Designing a minibinder against a YCII-related protein

The target is a YCII-related domain-containing protein from Spirosoma: MQYIIHAYDHTDPDALDRRMAARPAHFTYVSQLKEKGQFLLGGALLDPAGKMIGSMLMLNMETEDQLNEYLKNDPYIVQGVWDTIDVKPFRQANV

The starting design is a helical minibinder of 82 residues: SGLSEEELTEKVAGRFLLYAEERDFEAFRRWLRELFGEEIGDEIAEKLRPIFEAAPEPIEEQLPELFEQAKEVLREFFASLR

Co-folded model of the target and the binder:
């Protein structure tokens, strides 16, 4: 099952610094998921000025247990970068 | 700041990576000056300049390695102040 994640960072003055400090660990973790075929696409959500304010990810998980393991271990979750996390089952259009 | 030395190291190294991806060293220097003042900010900037200039493209594939390199330079710099 594919899942799409939209997550938004906190809005306090230190939020961007928390993201930047966690980001190398997040890239390492997501690269491991990519090697397993569990990460398809992702990137930073930007405001109109180009500031990072959140994330989008498209995941490919064979089980809900794999999705739940992701939600426990992503450095952006563990280190408190994301304030809100929206997860939806996703079906990519064939176009 | 109210941060531990390691927390400060991670904060600076994380921002270094952001400006390295944008290829904007002068923005990084300005940010350092706001945090540390002009003298110390410029010293940190000059210590990190070789890593910034030598960073291979695409930089995204090397963020974890560059982060550790920047942290080591910062740890040595902060130790020299004690």
């Amino acid at each position: 099952m594919q899942y799409i994640i939209h997550a938004y960072d906190h809005t306090d003055p230190d939020a961007l610094d928390r993201r930047m400090a966690a980001r190398p660990a997040h890239f390492t973790y997501v690269s491991q998921l990519k090697e397993k075929g569990q990460f398809l696409l992702g990137g930073a959500l930007l405001d109109p000025a180009g500031k990072m304010i959140g994330s989008m990810l498209m995941l490919n998980m064979e089980t809900e247990d794999q999705l739940n393991e992701y939600l426990k271990n992503d450095p952006y979750i563990v280190q408190g970068v994301w304030d809100t996390i929206d997860v939806k089952p996703f079906r990519q259009a064939n176009v | 700041s109210g941060l531990s030395e390691e927390e400060l190291t991670e904060k600076v190294a994380g921002r270094f990576l952001l400006y390295a991806e944008e290829r904007d060293f002068e923005a990084f220097r300005r940010w350092l000056r706001e945090l540390f003042g002009e003298e110390i900010g410029d010293e940190i900037a000059e210590k990190l300049r070789p890593i910034f200039e030598a960073a291979p493209e695409p930089i995204e594939e090397q963020l974890p390695e560059l982060f550790e390199q920047a942290k080591e330079v910062l740890r040595e710099f902060f130790a020299s102040l004690r």

The binder meets the target with its first and fourth helices. On the first, K11 and R15 form salt bridges with target D17, R15 also leans on target L16, L18 packs against target M20, and E21 pairs with target R23. On the fourth, L63 rests on target F27 and F67 on target P24.

All structures and outcomes here come from prediction rather than measurement, so real binding may differ. Each candidate makes one or more swaps in the binder and is compared with the parent sequence, the best design up to that point.

1. What does F67→Y do, adding a hydroxyl to the ring that rests on target P24? Computed binding goes down, and the candidate has no reliable placement on the target. The polar group may be awkward to accommodate at a nonpolar contact.

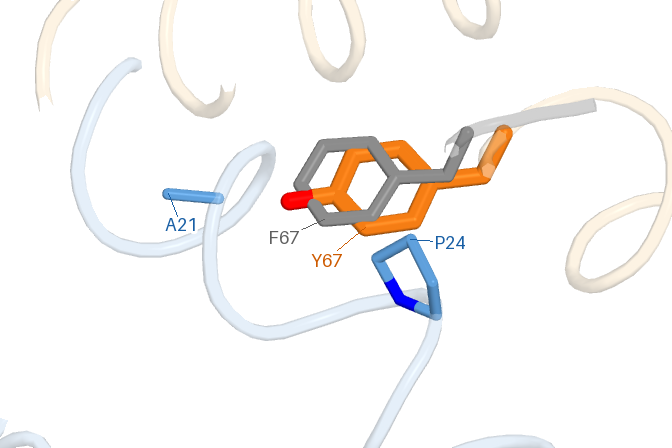
F67→Y near target A21 and P24, with the old side chain gray, the new one orange and target residues blue. Only one of the repeated predictions is pictured each time, with dashes for its possible hydrogen bonds; the text goes by what most predictions agree on, which may be fewer bonds.

2. How does R15→M/L18→M/E21→D fare, given that R15 touches target L16 and D17, L18 touches target M20, and E21 pairs with target R23? The modelled interaction gets much weaker, with no dependable pose. Removing one charge and shortening the side chain that carries another could disrupt their salt bridges, but the blame cannot be divided among the swaps.

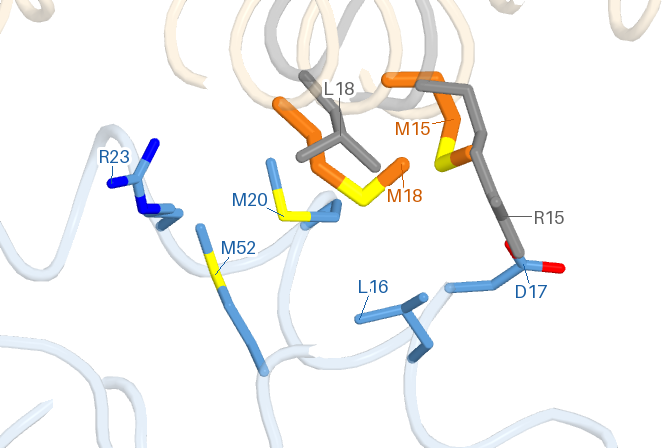
R15→M and L18→M near target L16, D17, M20, R23 and M52.

3. Does I51→L matter, at a third-helix position with no lasting target contact? It is computed to be favorable and is carried forward. L51 also stays off the target, but binder L63 now reaches target R23. Leucine suits helices better than isoleucine and may subtly adjust how the bundle packs.

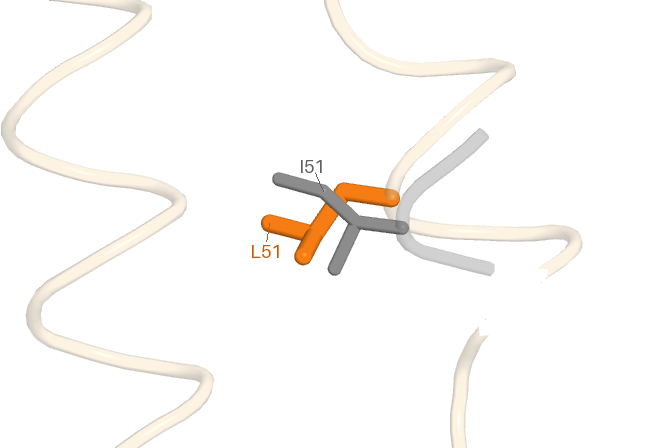
I51→L, with no target residue close enough to draw.

4. What happens when R15→E reverses the charge of a residue that lies on target L16 and pairs with target D17? Computed binding goes down sharply, and no clear complex emerges. Glutamate probably replaces attraction to D17 with repulsion.

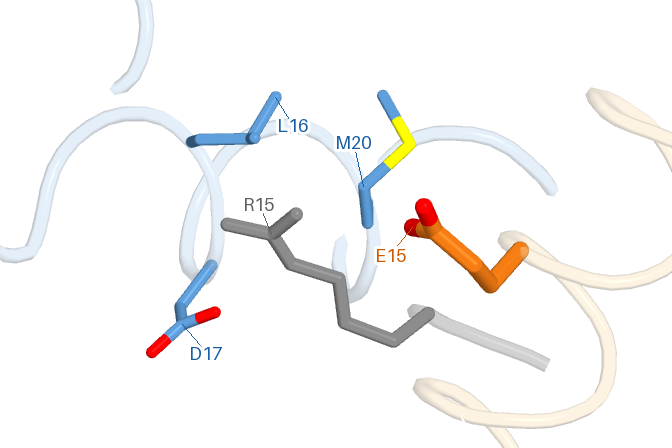
R15→E beside target L16, D17 and M20.

5. And L18→I, which exchanges the leucine against target M20 for its isomer? This candidate ranks far lower and lacks a trustworthy pose. Isoleucine is just as hydrophobic but branches next to the backbone, so shape or helix preference likely matters here.

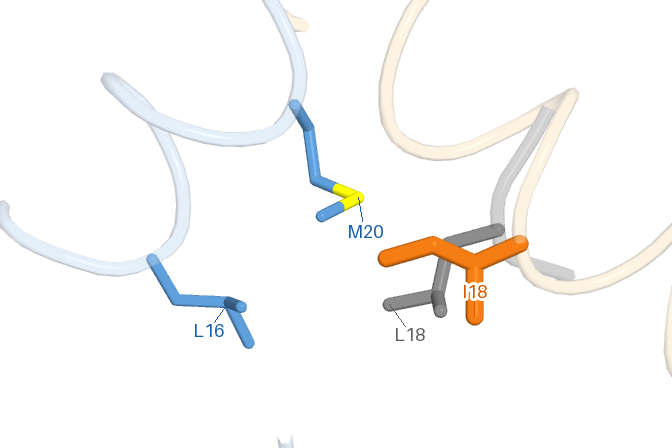
L18→I beside target L16 and M20.

6. Where does E10→Y/L63→P lead, when E10 only grazes target A21 and L63 packs against target R23 and F27? The pair is expected to hurt badly, and the model cannot settle on a placement. Proline lacks the backbone hydrogen a helix needs and may distort the fourth helix, though the bulky tyrosine could also contribute.

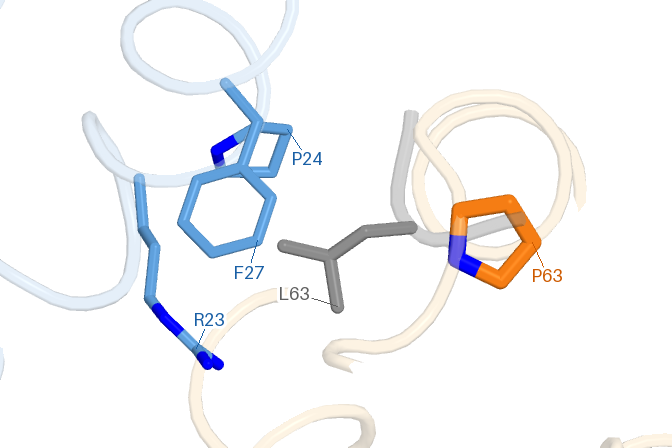
L63→P laid onto the parent's pose, near target R23, P24 and F27.

7. What about E10→A/L63→M, changing the same light touch on target A21 and the same packing on target R23 and F27? The modelled interaction gets stronger, and both swaps join the parent sequence. A10 still brushes A21, while M63 keeps leucine's partners and adds target P24. Flexible methionine may fit this patch better, and alanine favors helices, but neither swap is tested alone.

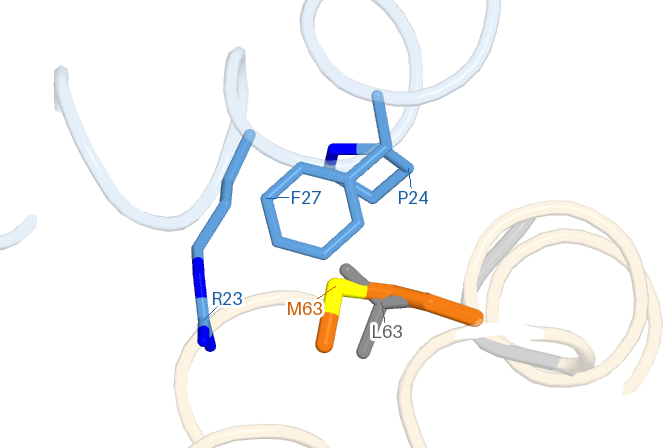
L63→M against target R23, P24 and F27.

8. Does trimming a fourth-helix residue with no steady target contact, I59→V, make a difference? Computed binding stays about level, so the parent sequence is unchanged. V59 makes no steady contact either, and the lost methyl group appears dispensable.

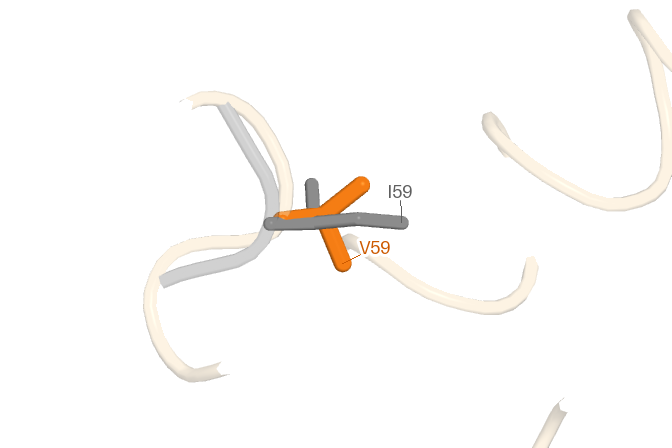
I59→V, with no target residue within drawing distance.

9. What follows from K11→N/E21→Y, where K11 forms a salt bridge with target D17 and E21 with target R23? The combination is computed to be highly unfavorable and yields no credible pose. Neither replacement is charged, so lost ion pairing is the likely cause, although the share of each swap is unknown.

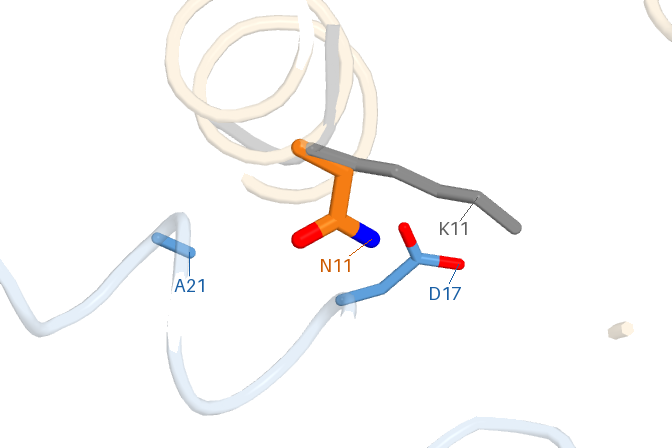
K11→N laid onto the parent's pose, near target D17 and A21.

10. How does the binder respond to M63→A/F67→Y, with M63 covering target R23, P24 and F27, and F67 now touching target A21 and P24? The candidate ranks lower. A63 reaches only F27, and Y67 keeps only P24. Alanine is probably too short to cover the patch, but tyrosine was also unfavorable alone, so both may contribute.

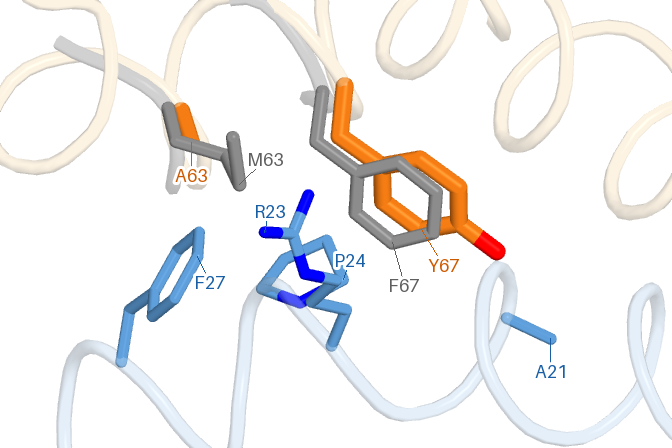
M63→A and F67→Y near target A21, R23, P24 and F27.

11. What comes of L3→E/R30→E/I59→V, in the opening loop, second helix and fourth helix, where none of the old residues steadily touches the target? Computed binding goes up, and all three are kept. The new residues also stay clear of the target, and binder F67 loses its contact with target A21, so the contacts do not explain the gain. I59→V was neutral alone, which hints at the added negative charge without singling out either glutamate.

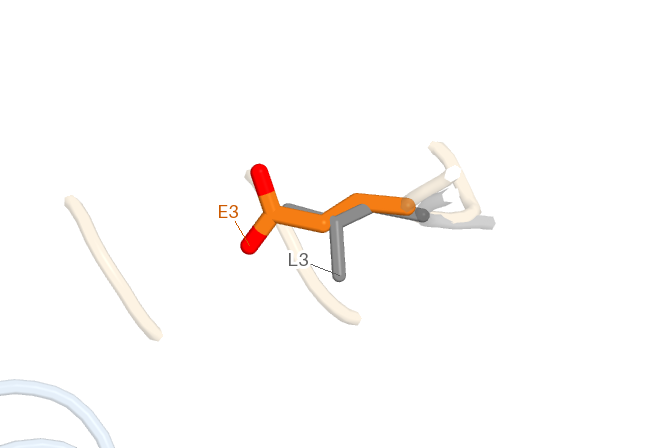
L3→E, with no target residue near enough to show.

12. What does E21→D do, shortening the acid that pairs with target R23? The modelled interaction gets weaker. D21 holds no steady contact with the target. The charge is the same, so aspartate, shorter by one carbon, probably cannot reach the arginine.

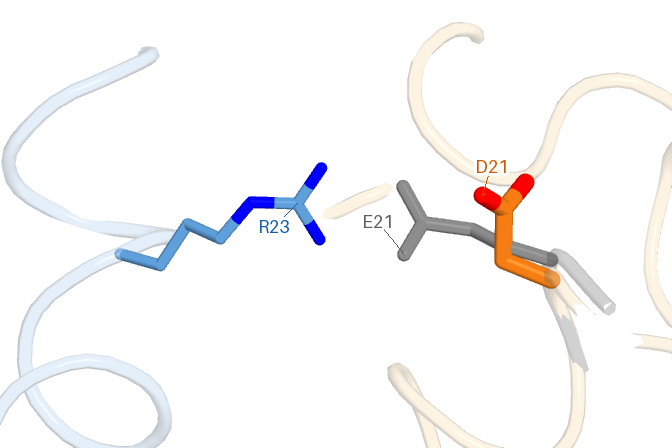
E21→D opposite target R23.

13. Is there any effect from P58→N, in the loop before the fourth helix, where the proline has no regular target contact? The swap is expected to help and enters the parent sequence. N58 gains no contact, leaving the cause uncertain. Asparagine often caps the start of a helix and might do so here.

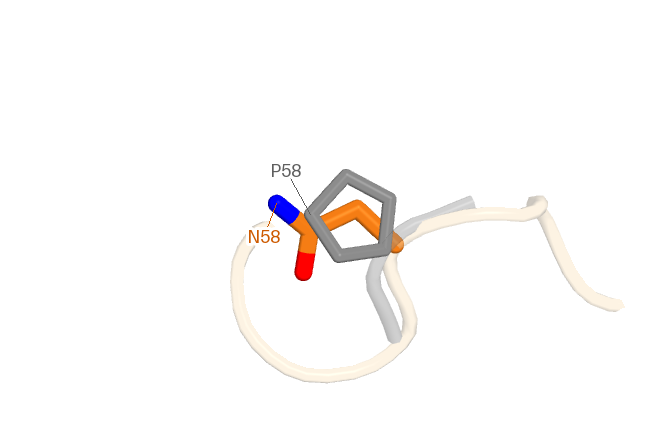
P58→N, with no target residue in drawing range.

14. How does A10→P/L18→I/W31→M turn out, when A10 skims target A21, L18 packs on target M20, and W31 just brushes target D17? It ranks far lower. P10 and I18 keep those contacts, but M31 leaves the target. Elsewhere, binder R15 loses target L16 and binder F67 regains target A21. L18→I was already costly alone, and a proline within the first helix or the loss of tryptophan's bulk may add to the damage.

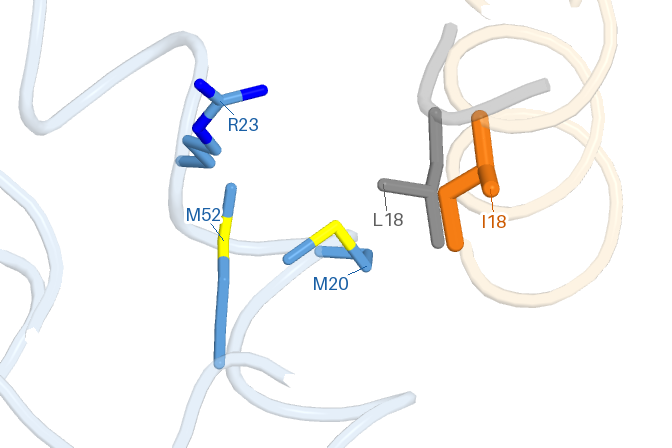
L18→I near target M20, R23 and M52.

15. In the current parent sequence, E60 on the fourth helix lies against target F27, so what does the hydrophobic swap E60→I do? Computed binding goes down. I60 still packs on F27, so the contacts offer no explanation. Glutamate may be useful for its charge, with target R23 nearby, or for its comfort in water.

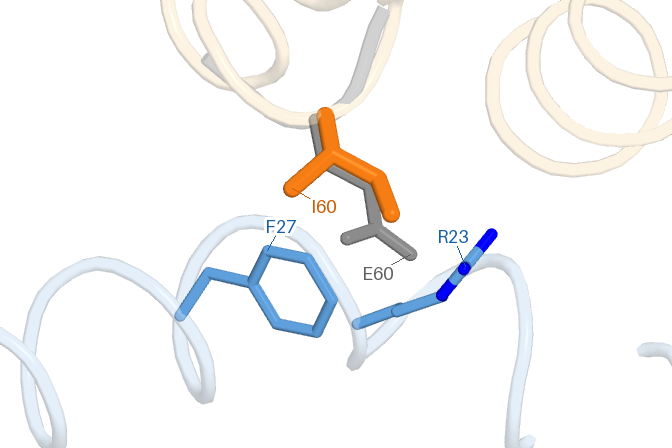
E60→I near target R23 and F27.

16. What if E60→L puts leucine in place of that glutamate against target F27? The swap is computed to be strongly unfavorable, although L60 also touches F27. Since leucine suits helices well, poor helix formation is an unlikely common cause. Both replacements lose the acid, which suggests this position prefers a charged or polar tip.

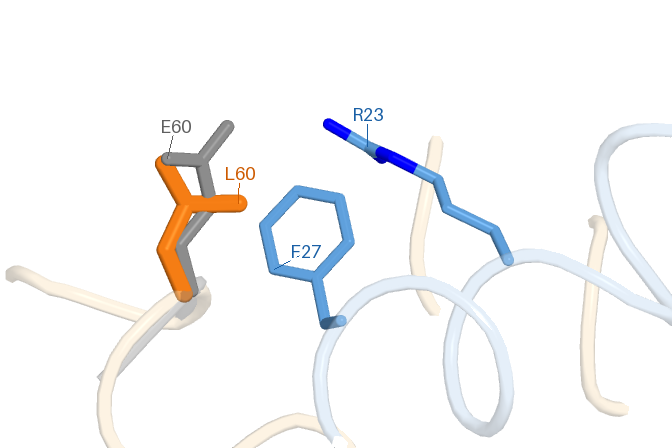
E60→L near target R23 and F27.

17. How does R15→Q compare, with neutral glutamine replacing the arginine on target L16 and D17? The modelled interaction gets far weaker. Q15 hydrogen-bonds to D17 but has neither the salt bridge nor the L16 packing, and binder M63 loses target R23. A hydrogen bond seems a poor substitute for arginine's charge and length.

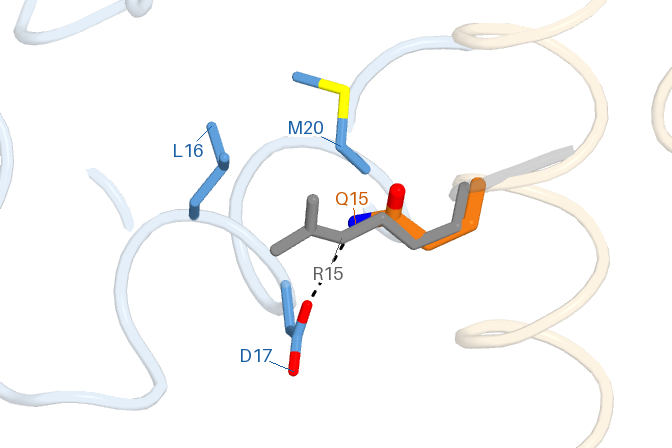
R15→Q beside target L16, D17 and M20.

18. What happens with G14→V, at a first-helix glycine that lightly touches target M20 and A21? Computed binding goes down steeply, and no convincing pose remains. Glycine probably lets the helix sit close to the target, leaving too little room for valine's branched side chain.

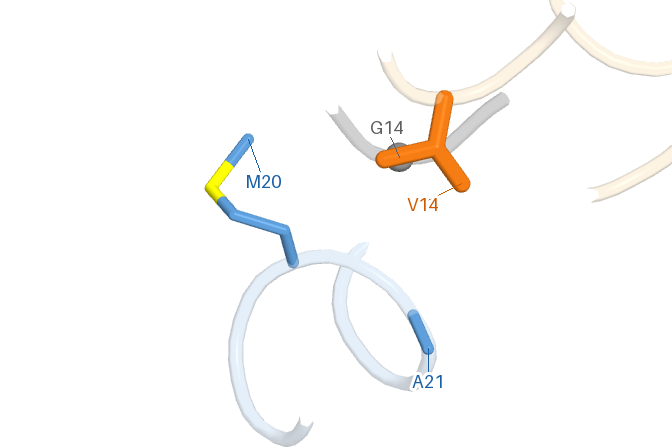
G14→V facing target M20 and A21.

The best design overall is candidate 13, which carries L3→E/E10→A/R30→E/I51→L/P58→N/I59→V/L63→M. It ranks far higher than the start, and its interface is predicted with confidence.

Its sequence is: SGESEEELTAKVAGRFLLYAEERDFEAFREWLRELFGEEIGDEIAEKLRPLFEAAPENVEEQMPELFEQAKEVLREFFASLR

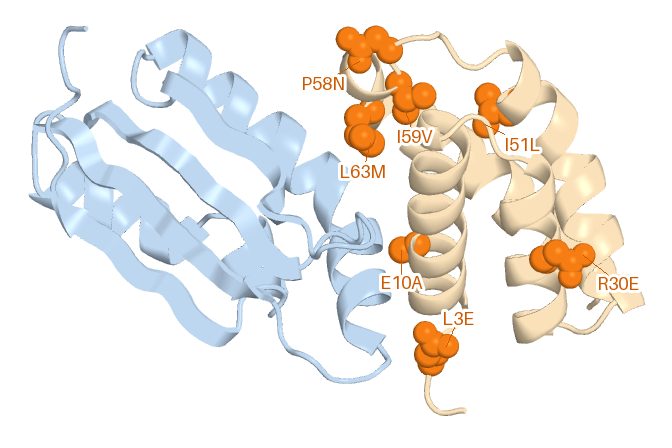
The final complex, with the target pale blue, the binder pale orange and side chains that differ from the start as orange spheres.

The predictions favor a binder that matches the target's charges with side chains long enough to reach them. Target D17 is met by binder K11 and R15, with the arginine also covering target L16, and target R23 is met by glutamate at binder position 21. Between these, the predictions favor leucine at binder position 18 against target M20, and the close approach that binder G14 appears to allow.

On the binder's fourth helix, the predictions favor a long nonpolar side chain such as M63 across target R23, P24 and F27, phenylalanine at 67 on target P24, and glutamate at 60 beside target F27. Swaps away from the interface can also improve computed binding.

The predictions disfavor removing or reversing the charge at binder position 15, shortening the acid at 21, valine at 14, isoleucine at 18, tyrosine at 67 and hydrophobic replacements at 60. Prolines inside the contacting helices also look risky, though they appear only alongside other swaps.